Designing a nanobody against a bacterial bAvd-like domain-containing protein

This site on a bacterial bAvd-like domain-containing protein mixes hydrophobic helix side chains with charged groups and loop backbone. A binder must cover the greasy parts while giving partners to the polar atoms it takes away from water. Nothing here is measured: structures and outcomes alike come from computation.

Target sequence: MNNDFTQNLPIVQRIYGFYKTFHSYLGKFPKSEKYTLGQTIESNTLKMLEEILLVGNSSIDPSLKKDKLILASSKLDLIKLLIRLSYDIKAIDQKGYIALEEMLQEIGKMLGGWIRSIKV

Starting nanobody sequence: QVQLQESGGGLVQAGGSLKLSCTASGLTGYILVAGWFRQIARKKREFVASIANSDGSTNYLDSVKGRFIISRDDAKNTLYLQMNSLKPEDTAVYYCAAVLLEYGSDSLTLSEYWGQGTQVTVSS

Computed backbone of the complex, before any changes:
């Protein structure tokens, strides 16, 4: 009942799902990449989720909301790159890469649509 | 186990100021965002202000922008709302809330916690 911060934001559940899935793969990262590349992916995912939660359940200036969502989109772009890098250096296998990429593409579609829907 | 407790509410004259506090105990996870909501009688709770954990970015309801300041003291696990230039329409029960990413033995959970609320009454 007290979900006013997170309710009605399907993208929050998608980002949370991605984080949860990535965290399960992180346990299998080589030690040399776990605390660098892996940690960077987790950190940027949490920052993206925070940015979404800041604007998602409030009535704020549309221009400001759009700017904050564009920042979240920039973090998504970085996360996509780092997941591809994780696959290229074999920190995750092909199955993991495909699963994570599909999640990120879905988040991207949701975020892009949200940004386009904001009239400034 | 996570508990949020508000304090600092009360009766104040229009144009006056109040500072609300919200102290967290039993924290077992990563706070993503924290904020303040208010409930004016017989209305849905409305967002007032929020602050992100990682960089301190803030957001405000338009009608309180410039009058209210959200802040936090990480050492005390305390969230504040400084309310200035108060108007009778600011009269409400004010709630603090936080969204946490919690690490359990078997799970990772996204959770919302809410305080019990503190009454702010602004007289004309």
């Amino acid at each position: 009942m007290n979900n006013d911060f997170t309710q009605n934001l399907p993208i929050v559940q998608r980002i949370y799902g991605f984080y949860k899935t990535f965290h399960s793969y992180l346990g299998k990262f080589p030690k040399s990449e776990k605390y660098t590349l892996g940690q960077t992916i987790e950190s940027n995912t949490l920052k993206m989720l925070e940015e979404i939660l800041l604007v998602g359940n409030s009535s704020i200036d549309p221009s400001l909301k759009k700017d904050k969502l564009i920042l979240a989109s920039s973090k998504l772009d970085l996360i996509k790159l780092l997941i591809r890098l994780s696959y290229d250096i074999k920190a995750i296998d092909q199955k993991g890469y495909i699963a994570l990429e599909e999640m990120l593409q879905e988040i991207g579609k949701m975020l892009g649509g949200w940004i386009r829907s904001i009239k400034v | 186990q996570v508990q949020l407790q508000e304090s600092g509410g009360g009766l104040v004259q229009a144009g006056g100021s109040l500072k609300l506090s919200c102290t967290a105990s039993g924290l077992t996870g990563y706070i993503l965002v924290a904020g303040w909501f208010r409930q004016i009688a017989r209305k849905k709770r409305e967002f007032v202000a929020s602050i992100a954990n990682s960089d301190g970015s803030t957001n405000y309801l338009d009608s309180v922008k410039g009058r209210f300041i959200i802040s936090r003291d990480d050492a005390k696990n305390t969230l504040y709302l400084q309310m200035n230039s108060l108007k009778p329409e600011d009269t409400a029960v004010y709630y603090c809330a936080a969204v946490l990413l919690e690490y359990g033995s078997d799970s990772l959970t996204l959770s919302e916690y809410w305080g019990q609320g503190t009454q702010v009454t602004v007289s004309s």

Numbering runs sequentially along each chain, not by an antibody scheme. Target residues are labelled as such, and all others belong to the nanobody. Each mutant is made from and compared with the current lead, initially the starting sequence.

1. What does S107D do in CDR3? Prediction: The mutant binds far more weakly and is dropped. S107 has no consistent target partner, yet with aspartate the nanobody cannot be placed reliably. The contacts do not explain why.

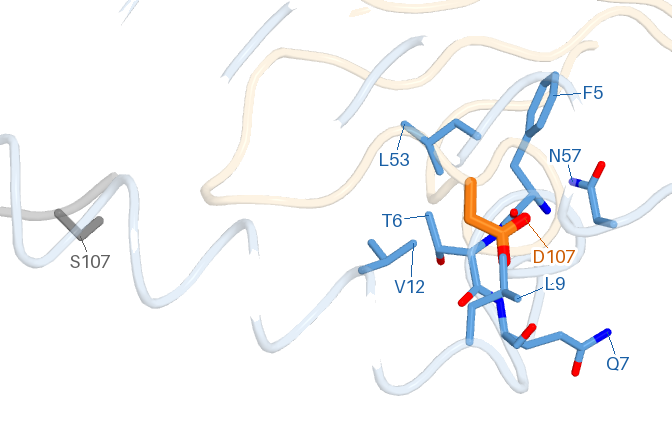
S107D overlaid on the earlier pose, with the old side chain gray, the new one orange and target residues, including F5, T6 and L53, blue. Here and below, any dashes link polar atoms that lie close in one sampled model; some don't hold up in repeat predictions, and the text doesn't count them.

2. How does N59S in CDR2 fare? Prediction: Tighter binding is expected, and this becomes the current lead. Serine keeps the hydrogen bond to the backbone of target L54 and trades contact with target I60 for packing against that same leucine. The shorter polar side chain may fit more comfortably there.

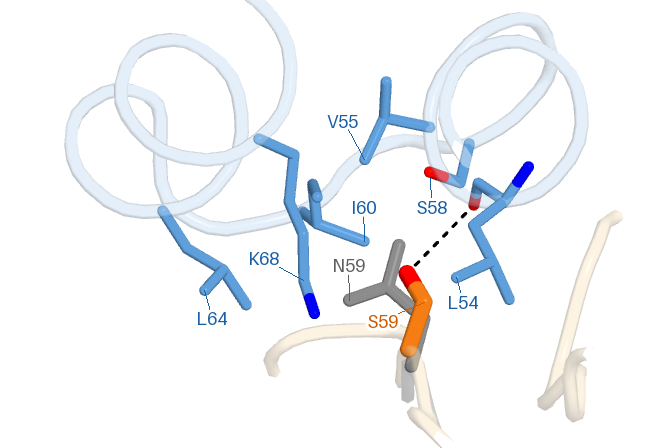
N59S beside target L54, S58 and I60.

3. What follows from A97F+E112L in CDR3? Prediction: The pair binds much more weakly and is discarded. Both positions still touch target F5, but leucine cannot reproduce glutamate's hydrogen bonds to target T6 and the backbone of target D4, F5 and T6. V33 and S50 also lose target F5. Lost polar bonds, added bulk or both could be responsible.

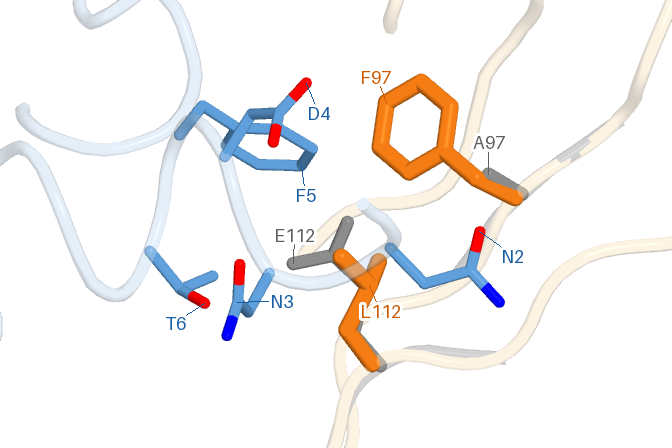
A97F+E112L with target residues N2 through T6.

4. Does L108F in CDR3 change anything? Prediction: Computed binding is about the same, so leucine stays. Phenylalanine preserves the backbone hydrogen bond to target Y16 and the packing against target Y19 and K20, and also reaches target H23. However, Y103 loses its hydrogen bond to target Y19, which may cancel the gain.

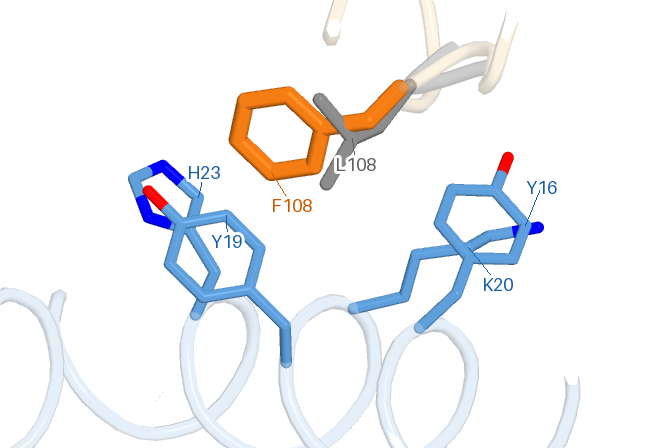
L108F among target Y16, Y19, K20 and H23.

5. What is the effect of N53H in CDR2? Prediction: Modelled affinity is essentially unchanged, and the mutation is not kept. Both side chains merely graze target E50, so this position probably contributes little.

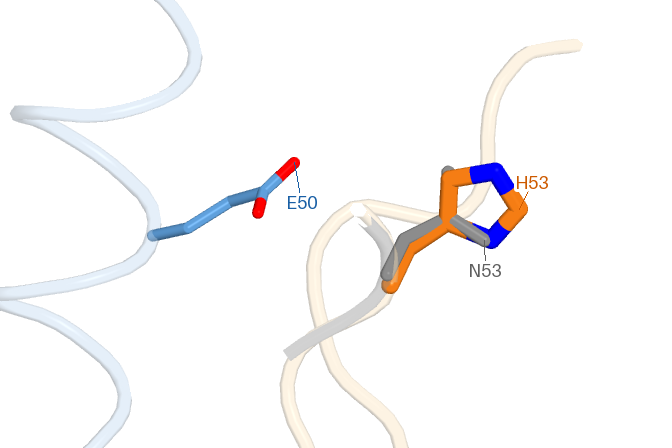
N53H near target E50.

6. How does L32Y+Y103I, spanning CDR1 and CDR3, compare? Prediction: It is predicted to bind far more weakly, and the current lead stands. L32 nestles against target L49, E50 and L53, while Y103 hydrogen-bonds to target Y19. The mutant has no dependable docked arrangement. Tyrosine may crowd the helix, and isoleucine lacks the bonding hydroxyl, but their effects cannot be separated.

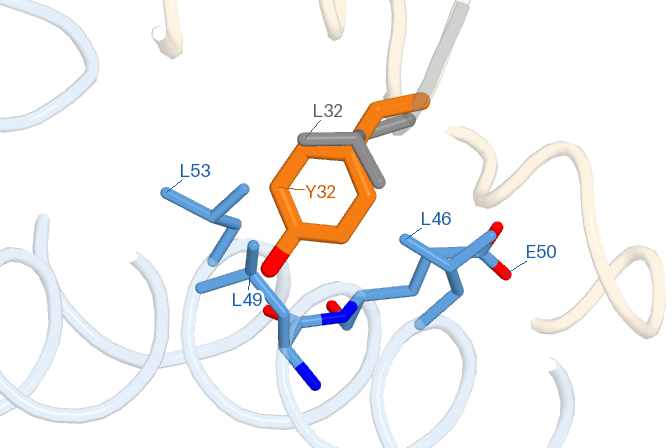
L32Y superimposed on the earlier pose, with target L46, L49, E50 and L53.

7. What happens with A98P in CDR3? Prediction: Binding is computed to be much weaker, so alanine remains. A98 only brushes target F5, and the mutant finds no convincing position on the target. Proline removes a backbone NH and restricts the chain, so it may distort the base of CDR3.

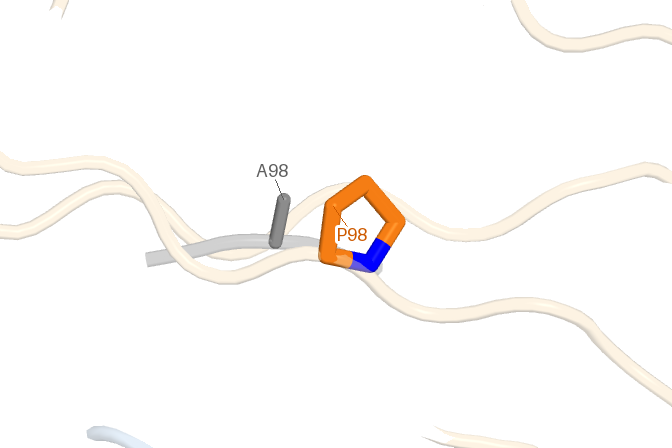
A98P, with no target residue near enough to draw.

8. What does L108I do in CDR3? Prediction: This mutant binds more tightly and takes over as the current lead. Isoleucine retains the backbone bond to target Y16 and the contacts with target Y19 and K20, and adds target H23. Unlike phenylalanine, it does so without costing Y103 its hydrogen bond, which may explain the difference.

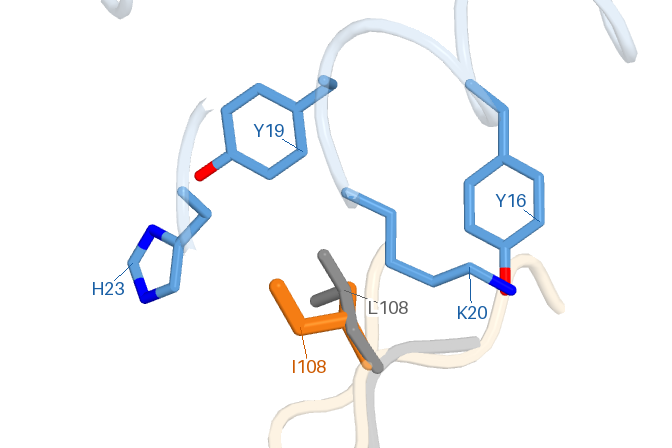
L108I among target Y16, Y19, K20 and H23.

9. Where does Y30R+S57N, in CDR1 and CDR2, leave the design? Prediction: Expected binding is comparable, and neither mutation is adopted. Arginine still lies against target L46 but lacks tyrosine's hydrogen bond to target E50. Position 57 stays at the fringe, near target L54 and now target K68. L101 gains contact with target L46, while D55 approaches the like charge of target E50, so gains and losses may balance.

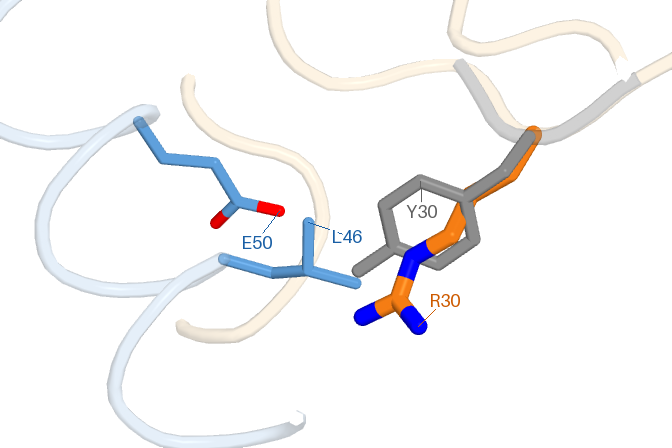
Y30R beside target L46 and E50.

10. How does V99F in CDR3 turn out? Prediction: It binds far more weakly and is set aside. Valine touches target F5, T6 and L53, whereas phenylalanine loses the leucine. V33 and S50 part from target F5, and F37 from target D4. Despite new contacts from D62 and L110, the ring seems too bulky for this spot between target helices.

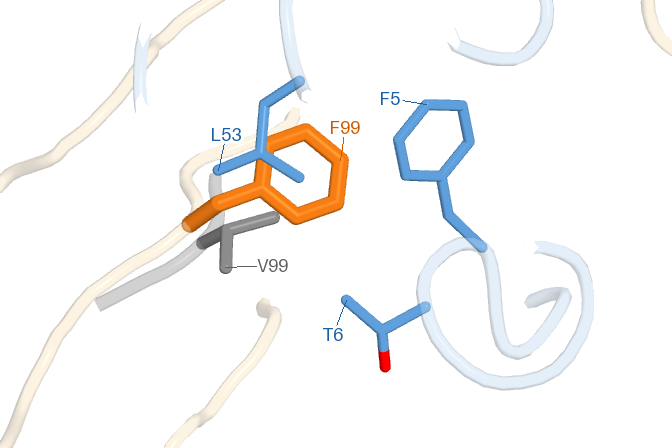
V99F with target F5, T6 and L53.

11. What comes of S54F in CDR2? Prediction: Modelled binding holds level, and serine is retained. The side-chain hydrogen bond to target E50 disappears, while the backbone one survives. The ring rests against target K47, E50 and E51, and the N53 backbone gains a bond to target E50, plausibly compensating for the missing hydroxyl.

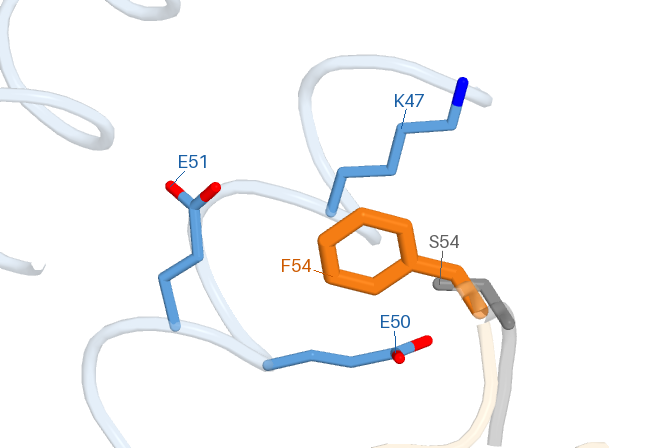
S54F alongside target K47, E50 and E51.

12. What does G35Y+E112Q, in CDR1 and CDR3, bring? Prediction: The pair is predicted to bind more tightly and becomes the current lead. Where glycine hardly reaches target F5, tyrosine packs against it and hydrogen-bonds to the backbone of target L53. Position 112 exchanges its bonds to target D4, F5 and T6 for bonds to the backbone of target N3 and F5. F37 and W114 gain target N3, and L110 gains target T6, although V33 and S50 lose target F5. Tyrosine may fill a gap while glutamine satisfies the backbone, but neither earns the credit alone.

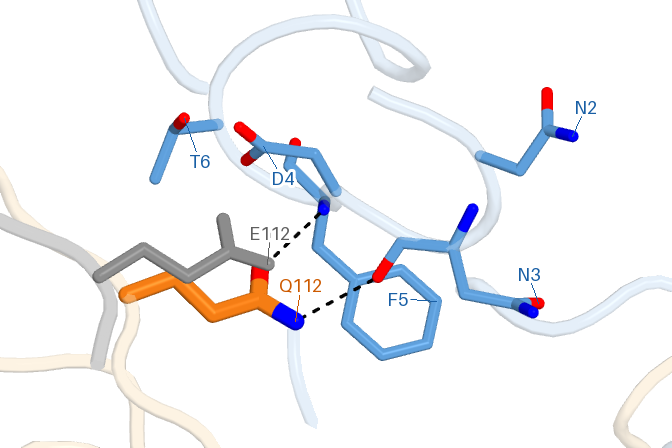
E112Q with target residues N2 through T6.

13. What is the result of Q112A in CDR3? Prediction: Weaker binding is expected, so glutamine stays. Alanine touches target F5 but gives up the hydrogen bonds to the backbone of target N3 and F5. S50 also loses its bond to target L54, though Y35 gains one to target N57. As with the mutant containing E112L, this suggests that position 112 needs a hydrogen-bonding side chain.

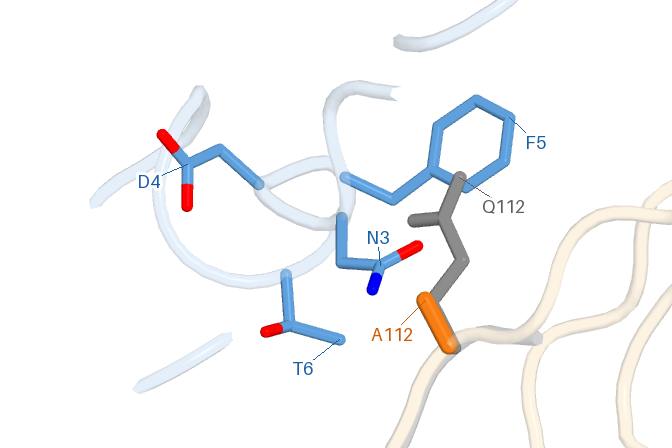
Q112A beside target N3, D4, F5 and T6.

14. How does L32I in CDR1 fare? Prediction: The mutant binds much more weakly and is rejected. Both isomers touch target L49, E50 and L53. Elsewhere, S54 loses target K47 and A52 gains target E50, shifts that hardly explain so large an effect. Leucine's particular shape may matter, which would also fit the mutant containing L32Y.

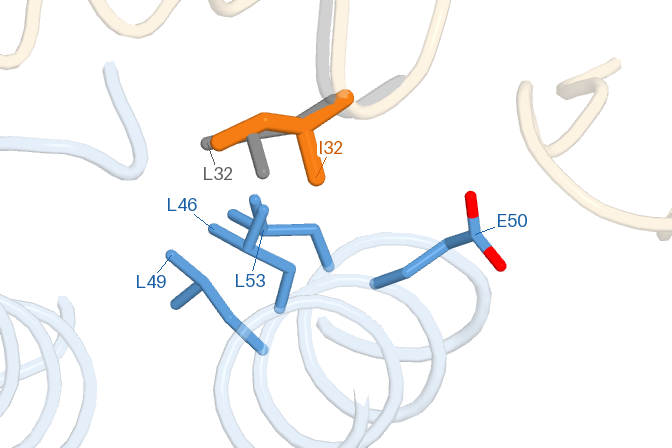
L32I against target L46, L49, E50 and L53.

15. What follows from S54N+L110Q, in CDR2 and CDR3? Prediction: Computed binding is far weaker, and the current lead is kept. N54 loses serine's side-chain bond to target E50. Q110 keeps target Y16 but loses target T6, and Q112 no longer bonds to the target backbone. Since S54F tolerates losing the hydroxyl, a polar residue at 110 is the likelier cause, though this pair does not isolate it.

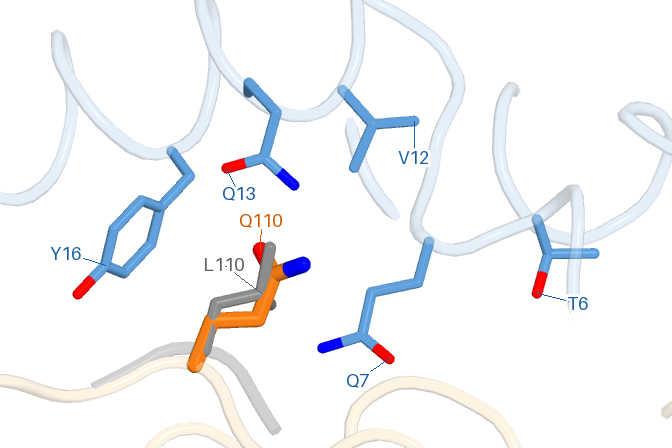
L110Q near target T6, V12, Q13 and Y16.

The best design carries G35Y+N59S+L108I+E112Q. It is predicted to bind far more tightly than the starting nanobody, with a confidently modelled interface.

Final sequence: QVQLQESGGGLVQAGGSLKLSCTASGLTGYILVAYWFRQIARKKREFVASIANSDGSTSYLDSVKGRFIISRDDAKNTLYLQMNSLKPEDTAVYYCAAVLLEYGSDSITLSQYWGQGTQVTVSS

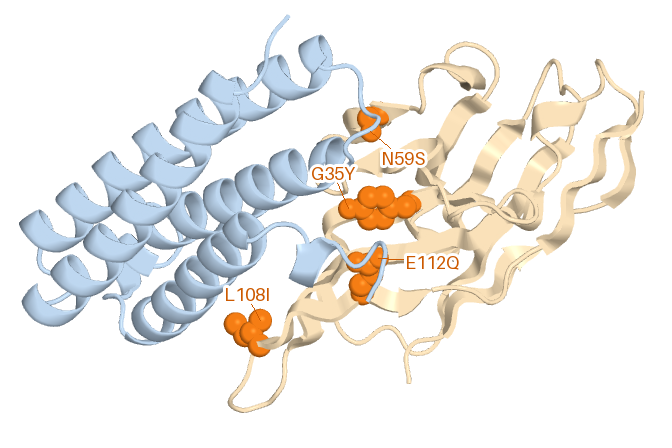
The final complex, with the target pale blue, the nanobody pale orange and the side chains changed from the start as orange spheres.

What does this target want from a binder? The predictions favor closely fitted aliphatic side chains on its helices: L32 and V99 around target L53, I108 against target Y19, K20 and H23, and probably L110 between target T6 and Y16. They also favor hydrogen-bond partners for the target backbone, namely a small serine at 59 and the combination of Y35, whose ring meets target F5, with Q112. The bond from Y103 to target Y19 appears worth keeping.

Positions 30, 53, 54 and 57 accept some substitutions without predicted gain. The predictions argue against replacing L32, putting a ring at 99, proline at 98 or aspartate at 107, and removing hydrogen bonding at 112. Bulk at 97 and polarity at 110 are also suspect, though each is tested only as part of a pair.